# Shaping a minibinder against peptide deformylase

The target was peptide deformylase from Verrucomicrobiota: MTLRVTRYGEPVLRQTGKRIERFDDELKQLAADMIETMRAEDGVGLAAQQIGRALLLFVVDVSMLPPEDLDYDLDGKRPPIELIMPMALVNAQVKILPGRTATGEEGCLSFPGVRGDVTRPLSVEVSYQDLDGAPHHLRASGWFARVLQHEFDHTQGVLFIDHFSSRQLRNAETKLKQLKRAARQRQKEETPENSSEQGA

The starting design was a minibinder of 74 residues: QSSKALELVLGPDKDPEKVKAKVARAAEFLLEGGDNPEIVARAREKYEAFKAENPTELEPIARAFLELRQLFYQ

Structure prediction before any mutation:
């Protein structure tokens, strides 16, 4: 089923994810719900914090890009992208590879209406477990690497706006304040105040 | 693993001919690049059966793709 996507201002987006130790049907169900939610929102990635859970878990699907624009290998091979997408990454660790950085525009499902350029390492290696707990090693460059880093950051309580310059933050200030205000309003609706606070 | 796994793997594009192309690409990858002879043999068996049946409806085509995907993760 689709899940509610948390918005900037909700505390869970700043929580470091906990390691997943049980590779059971509950985990598989959570990953499936995250993939469904990501697709309903037209996203390319989603982290557990974005559905209210502080876990080392994120999902990605980059199969909409032409194969020539994807630079990756998985476990020493290059399977067709449709064979590995959608992908769920559990307990991921990211290693920055030597080389260039790249600047690219990012947005996020938790930040509707906010976009901006972010500079990131061009290439990464990701060590992770699949939903059965089997270890995998993914090397990625370019846009795929950017998506992986963006989603991994979420599991560390790091948001893409943390990479913004002071000028970018000033330019986004009004929208970020609006998102925070809306997030506080939503949280109040989910945890209603007691009657004494209403004053009658 | 059943209808939910099928739905997630297929995504929004449910054209049977496009999914057939995915089956062919997955099988070709497993047969050409396989390090494990047992996995290669199982992939060959599944793909030969798929070609012999030559289904036209989405569900059996998508099932065949899911089976090849499961072999990849073994």
């Amino acid at each position: 089923m689709t899940l509610r996507v948390t918005r900037y201002g909700e505390p869970v987006l700043r929580q470091t994810g906990k390691r997943i130790e049980r590779f059971d049907d509950e985990l598989k169900q959570l990953a499936a719900d995250m993939i469904e939610t990501m697709r309903a929102e037209d996203g390319v990635g989603l982290a557990a914090q974005q559905i209210g859970r502080a876990l080392l878990l994120f999902v990605v699907d980059v199969s909409m890009l032409p194969p020539e624009d994807l630079d990756y290998d998985l476990d020493g091979k290059r399977p067709p992208i449709e064979l590995i997408m959608p992908m769920a990454l559990v307990n991921a660790q990211v290693k920055i590879l030597p080389g260039r950085t790249a600047t690219g525009e990012e947005g996020c499902l938790s930040f509707p209406g906010v976009r901006g350029d972010v500079t990131r390492p061009l290439s990464v290696e990701v060590s992770y477990q699949d939903l059965d707990g089997a270890p995998h090693h993914l090397r990625a460059s370019g846009w795929f690497a950017r998506v992986l880093q963006h989603e991994f950051d979420h599991t560390q309580g790091v948001l893409f706006i943390d990479h913004f310059s002071s000028r970018q933050l000033r330019n986004a200030e009004t929208k970020l304040k609006q998102l925070k205000r809306a997030a506080r309003q939503r949280q109040k609706e989910e945890t209603p105040e007691n009657s004494s606070e209403q004053g009658a | 693993q059943s209808s939910k796994a099928l739905e997630l793997v297929l995504g929004p594009d449910k054209d049977p001919e496009k999914v057939k192309a995915k089956v062919a690409r997955a099988a070709e990858f497993l047969l050409e690049g396989g390090d494990n002879p047992e996995i290669v043999a199982r992939a060959r068996e599944k793909y030969e059966a798929f070609k012999a049946e030559n289904p036209t409806e989405l569900e059996p085509i998508a099932r065949a793709f899911l089976e090849l995907r499961q072999l990849f993760y073994q």

The site centred on the target's stretch from Lys77 to Pro86. In the starting complex, the binder's second and fourth helices met it with Phe29, Phe65, Arg69 and Phe72, all gathered around target Leu83. Binder Arg25 and Asp35 formed salt bridges with target Glu82 and Lys77, respectively. The binder's first helix lay against a target helix, resting Leu8 on the target's Ala32 and Ile35.

Nothing was measured in a lab: every structure and every outcome here was computed.

## The second helix and its adjoining loop

The first candidate put histidine in place of Gly33, a swap predicted to be favorable for binding. At the end of the binder's second helix, glycine had made a backbone hydrogen bond with target Lys77, and histidine kept it. Binder Phe29 lost its contact with target Leu83, so the contacts did not explain the gain. One possibility is that replacing a flexible glycine steadied the helix end. His33 was carried forward.

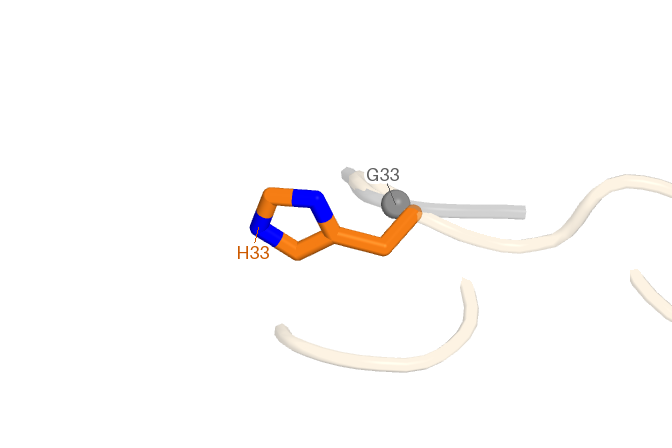
Histidine (orange) in place of binder Gly33 (gray), with no target residue near enough to appear in the blue used for the target. Here and below, any dashes link polar atoms that lie close in one sampled model; some don't hold up in repeat predictions, and the text doesn't count them.

Next came glutamate in place of Arg25, leucine in place of Phe29 and glutamate in place of Asp35, which together were expected to make binding weaker. The binder shifted to a different pose, losing its salt bridges to target Glu82 and Lys77. Where Phe29 had covered the target from Lys77 to Pro80, Leu29 lay against target Ser166 and Arg167. Placing a negative charge opposite Glu82 and removing an aromatic ring could each have undermined the old pose, but their effects were not separated. The swaps were dropped.

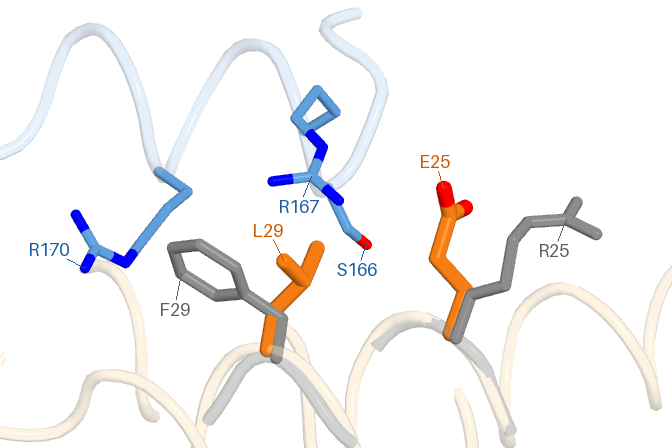
Leucine in place of Phe29 and glutamate in place of Arg25, with the old binder laid onto the new pose beside target Ser166, Arg167 and Arg170.

## The first helix

Introduced into the binder, arginine in place of Lys4 and isoleucine in place of Leu30 gave an improved predicted affinity. Lys4 had only grazed target Met1 and Glu36. Arg4 formed salt bridges with target Asp33 and Glu36, lay against Ala32 and hydrogen-bonded to that residue's backbone. Arginine's broad, positively charged tip can engage several oxygens at once, which suits such an acidic patch. Position 30, in the second helix, had no lasting target contact before or after, making Arg4 the likelier contributor, though it was never tested alone. Both swaps joined the best design so far.

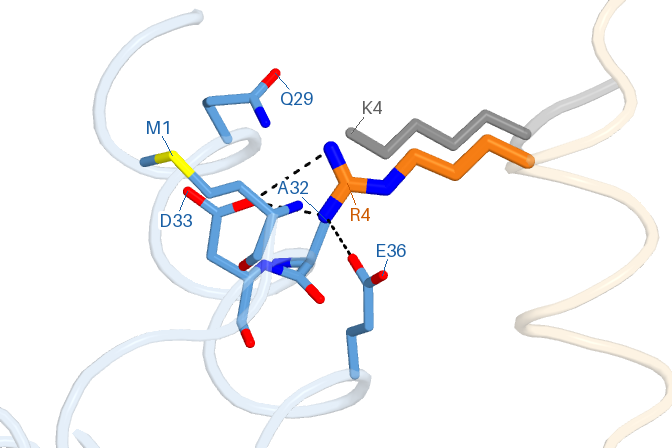
Arginine in place of binder Lys4, with target Met1, Gln29, Ala32, Asp33 and Glu36.

A candidate with glutamate in place of Ala5, leucine in place of Val9 and arginine in place of Lys22 was computed to be favorable. Position 5 stayed clear of the target. Leu9 brushed target Arg39 and Pro86, as valine had, and also just reached Met85. On the second helix, Arg22 leaned on target Glu82 like the lysine before it. Binder Phe65 picked up packing against target Leu83, a contact also seen in the starting design. A snugger fit may have helped, but no single swap could be credited. All three were kept.

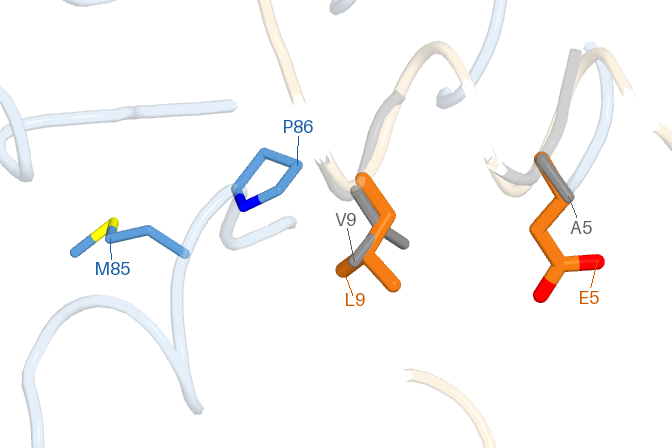
Leucine in place of binder Val9 and glutamate in place of Ala5, with target Met85 and Pro86.

Putting proline in place of Leu10 was predicted to make binding far weaker. Leucine had only skimmed target Arg39, whereas proline sat against target Glu82 and Met85. New backbone hydrogen bonds linked binder Glu7 and Leu9 to target Arg39, and binder Gly11 to target Asp61. However, binder Arg4 and Leu8 both lost their hold on target Ala32. Proline lacks the backbone hydrogen that a helix relies on, so it probably distorted the first helix at a cost the new contacts could not repay. Leu10 stayed.

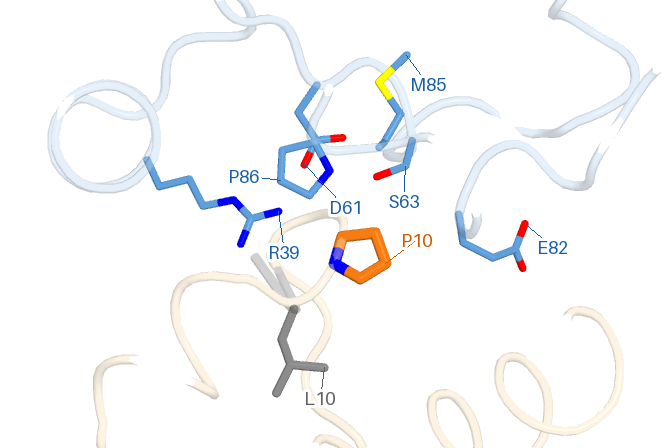
Proline in place of Leu10, with the old binder laid onto the new pose among target Arg39, Asp61, Ser63, Glu82, Met85 and Pro86.

## The aromatic contacts and the binder's loops

With tryptophan in place of Phe29 and methionine in place of Tyr73, the modelled affinity was compromised. Tryptophan covered the same target stretch as phenylalanine, Lys77 to Pro80, and added a hydrogen bond to the backbone of Arg78. On the fourth helix, methionine gave up tyrosine's contact with target His136. Binder Phe65 also parted from target Leu83, and binder Phe72 from target Leu74. The larger ring at position 29 may have nudged its neighbours away, or the missing ring at 73 may have loosened the fourth helix. Neither swap was retained.

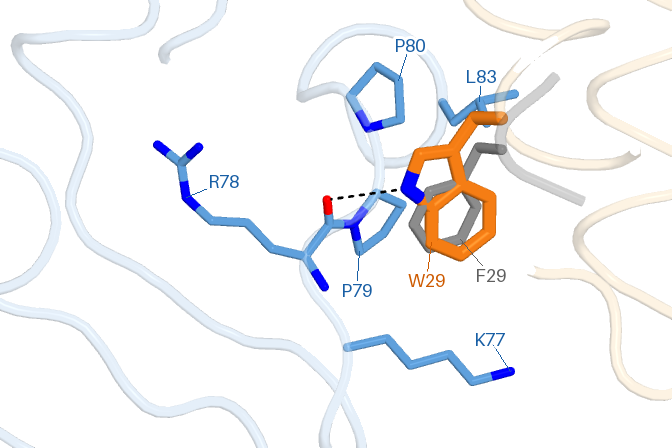
Tryptophan in place of binder Phe29, with target Lys77, Arg78, Pro79, Pro80 and Leu83.

Arginine in place of Lys18, paired with serine in place of Gly34, had essentially no predicted effect on binding. Position 18, in the second helix, kept its positive charge and remained out of steady contact with the target. In the loop after that helix, serine touched target Lys77 as lightly as glycine had. That fit with so little change in the outcome, and the best design so far stayed as it was.

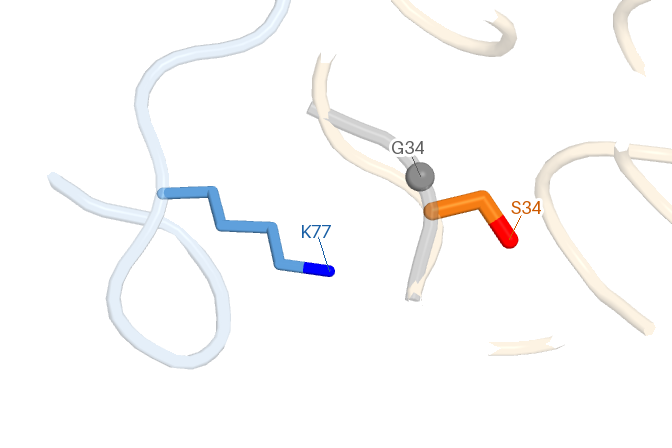
Serine in place of binder Gly34, beside target Lys77.

Adding serine in place of Gln1 and lysine in place of Pro12 was expected to make binding tighter. Neither residue at the binder's first position engaged the target. Pro12, in the loop after the first helix, had not engaged it either, but lysine's long, positive side chain reached target Asp42 and formed a salt bridge. This new charge pair was the most plausible explanation, although the swaps were only tested together. Both were carried forward.

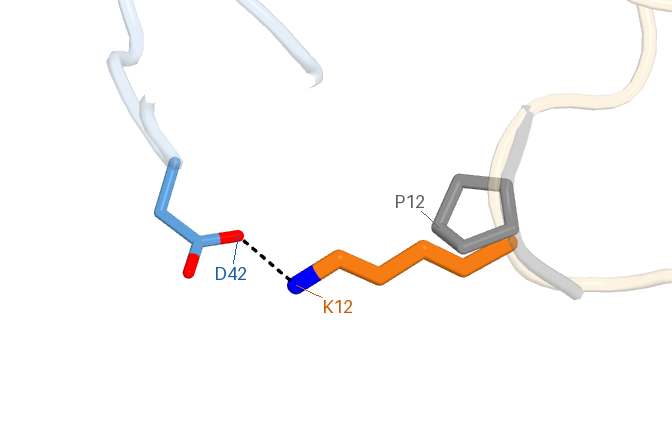
Lysine in place of binder Pro12, beside target Asp42.

## Around the target's Leu83 and Lys77

Introduced on its own, asparagine in place of Ala26 left the predicted affinity severely compromised. The alanine's methyl group, on the binder's second helix, had nestled against target Leu83. Asparagine still touched that leucine, but binder Phe65 and Arg69 no longer packed against it. This suggested a tight, greasy spot where a larger side chain, and a polar one at that, kept its neighbours from closing in. The best design so far kept Ala26.

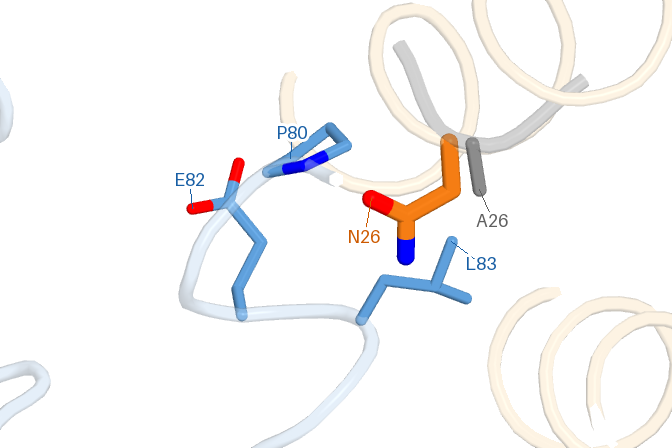
Asparagine in place of binder Ala26, with target Pro80, Glu82 and Leu83.

Alanine in place of Ser3, combined with asparagine in place of Ala26, was computed to be strongly unfavorable. Position 3, in the first helix, made no stable target contact in either form. Asn26 met target Leu83 while binder Phe65 and Arg69 again lost their packing there, and binder Tyr73 also came off target His136. The candidate was set aside.

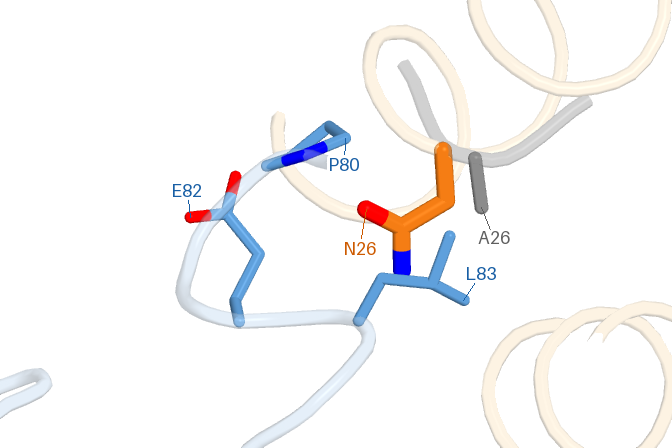
Target Pro80, Glu82 and Leu83 around asparagine in place of binder Ala26.

Putting asparagine in place of Ala26 and serine in place of Gly34 was predicted to make binding much weaker. Ser34 merely brushed target Lys77, as glycine had, and the same fourth-helix packing on target Leu83 disappeared. Since this serine had appeared in a neutral candidate earlier, the asparagine was the likely cause. Both were discarded.

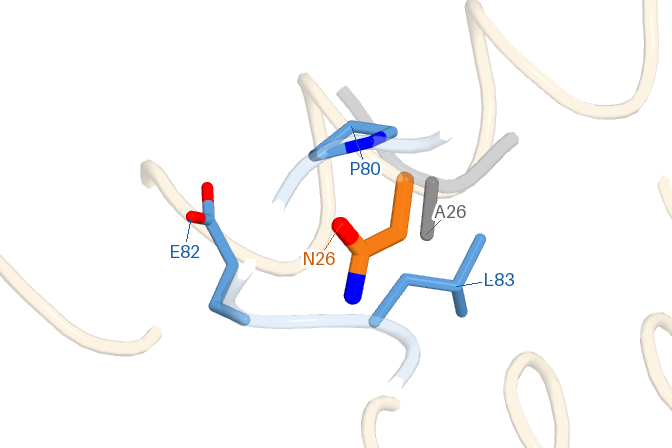
Asparagine in place of Ala26 on the binder, near target Pro80, Glu82 and Leu83.

With alanine in place of Glu7 and asparagine in place of Ala26, the modelled affinity fell sharply. Shortening residue 7 removed its glancing contact from the first helix to target Arg39. Asn26 stayed against target Leu83, but binder Phe65 and Arg69 stopped packing on it, and binder Phe72 slipped off target Leu74. Asparagine alone had already done heavy damage, so the cost of Ala7 was unclear. Neither was kept.

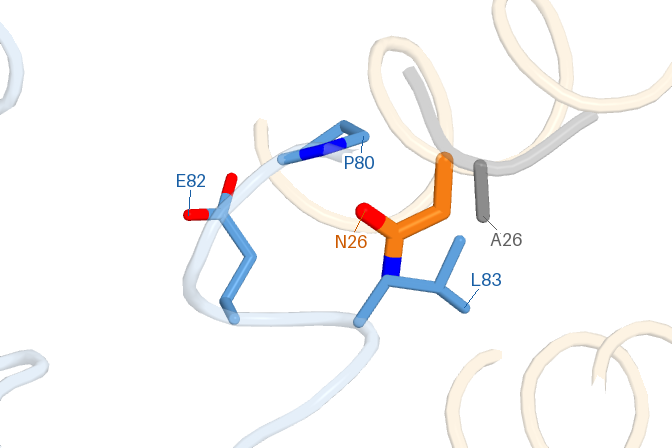
Asparagine in place of binder Ala26, shown alongside the target's Pro80, Glu82 and Leu83.

Asparagine in place of Ala26, together with aspartate in place of Glu57, was markedly unfavorable in the prediction. Residue 57 sat in a binder loop, where neither acid held on to the target. Asn26 took over alanine's contact with target Leu83, once more at the expense of packing by binder Phe65 and Arg69. The best design so far was unchanged.

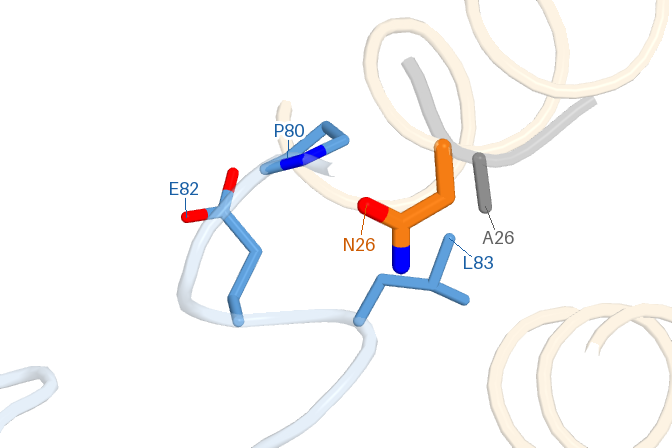
The target's Pro80, Glu82 and Leu83 beside asparagine in place of binder Ala26.

Adding phenylalanine in place of His33 and lysine in place of Leu68 was expected to make binding far weaker. This candidate could not be placed reliably on the target, so there were no new contacts to interpret. Beforehand, His33 had made a backbone hydrogen bond with target Lys77, while Leu68, in the fourth helix, had no regular target partner. If that leucine supported the binder's own core, a charge there could have disturbed the fold, but this was only a guess. Both swaps were left behind.

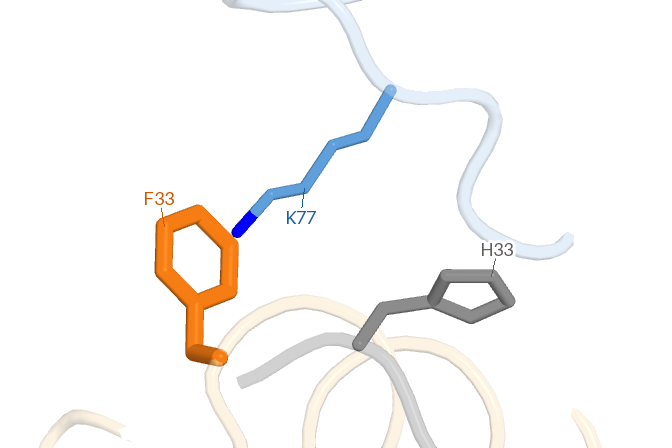
Phenylalanine in place of binder His33, with the variant laid onto the earlier design's pose beside target Lys77.

Introduced together, valine in place of Ala26 and tyrosine in place of Asp35 greatly compromised the predicted affinity. Valine still met target Leu83, but tyrosine lost the loop's salt bridge to target Lys77. On the second helix, Phe29 gained packing against target Leu83 and His33 against target Lys77. On the fourth, Phe65, Phe72 and Tyr73 lost target Leu83, Leu74 and His136, respectively. Valine is nonpolar, so bulk at position 26 would be an explanation shared with asparagine, though the broken salt bridge could also have mattered. The swaps were not adopted.

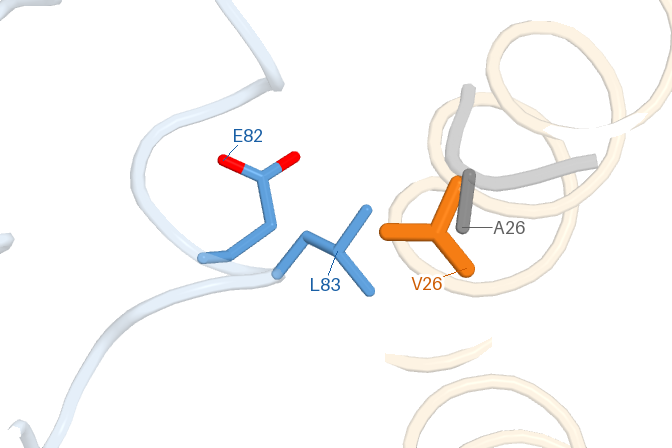
Valine in place of binder Ala26, with target Glu82 and Leu83.

## The whole interface

The best design overall was the candidate that added Ser1 and Lys12 to the earlier Arg4, Glu5, Leu9, Arg22, Ile30 and His33. It was predicted to bind far better than the starting design, with a confidently modelled interface.

Its sequence was: SSSRELELLLGKDKDPEKVKARVARAAEFILEHGDNPEIVARAREKYEAFKAENPTELEPIARAFLELRQLFYQ

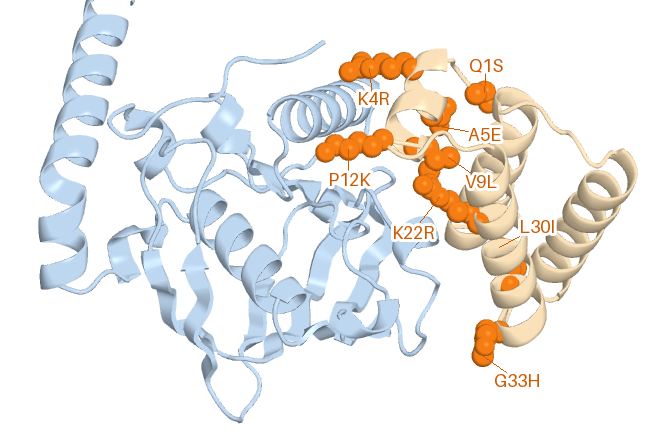
The final complex, with the target in pale blue, the binder in pale orange and the side chains that differ from the start as orange spheres.

The predictions favored a close-fitting, largely nonpolar centre around target Leu83 and the neighbouring loop. On the binder, that meant a small alanine at 26, phenylalanines at 29, 65 and 72, and Arg69 hydrogen-bonding to the target's backbone. Binder Tyr73 extended the packing to target His136, Leu8 rested on the target helix, and histidine was preferred to glycine at 33.

Around that centre, they favored complementary charges: binder Arg4 for target Asp33 and Glu36, Lys12 for target Asp42, Arg22 and Arg25 for target Glu82, and Asp35 for target Lys77.

The clearest things to avoid were proline at 10 and asparagine at 26, which no accompanying swap rescued. On the less certain evidence of combined swaps, the predictions also discouraged valine at 26, lysine at 68 with phenylalanine at 33, reversing the charge at 25, replacing Asp35, and changing the rings at 29 and 73.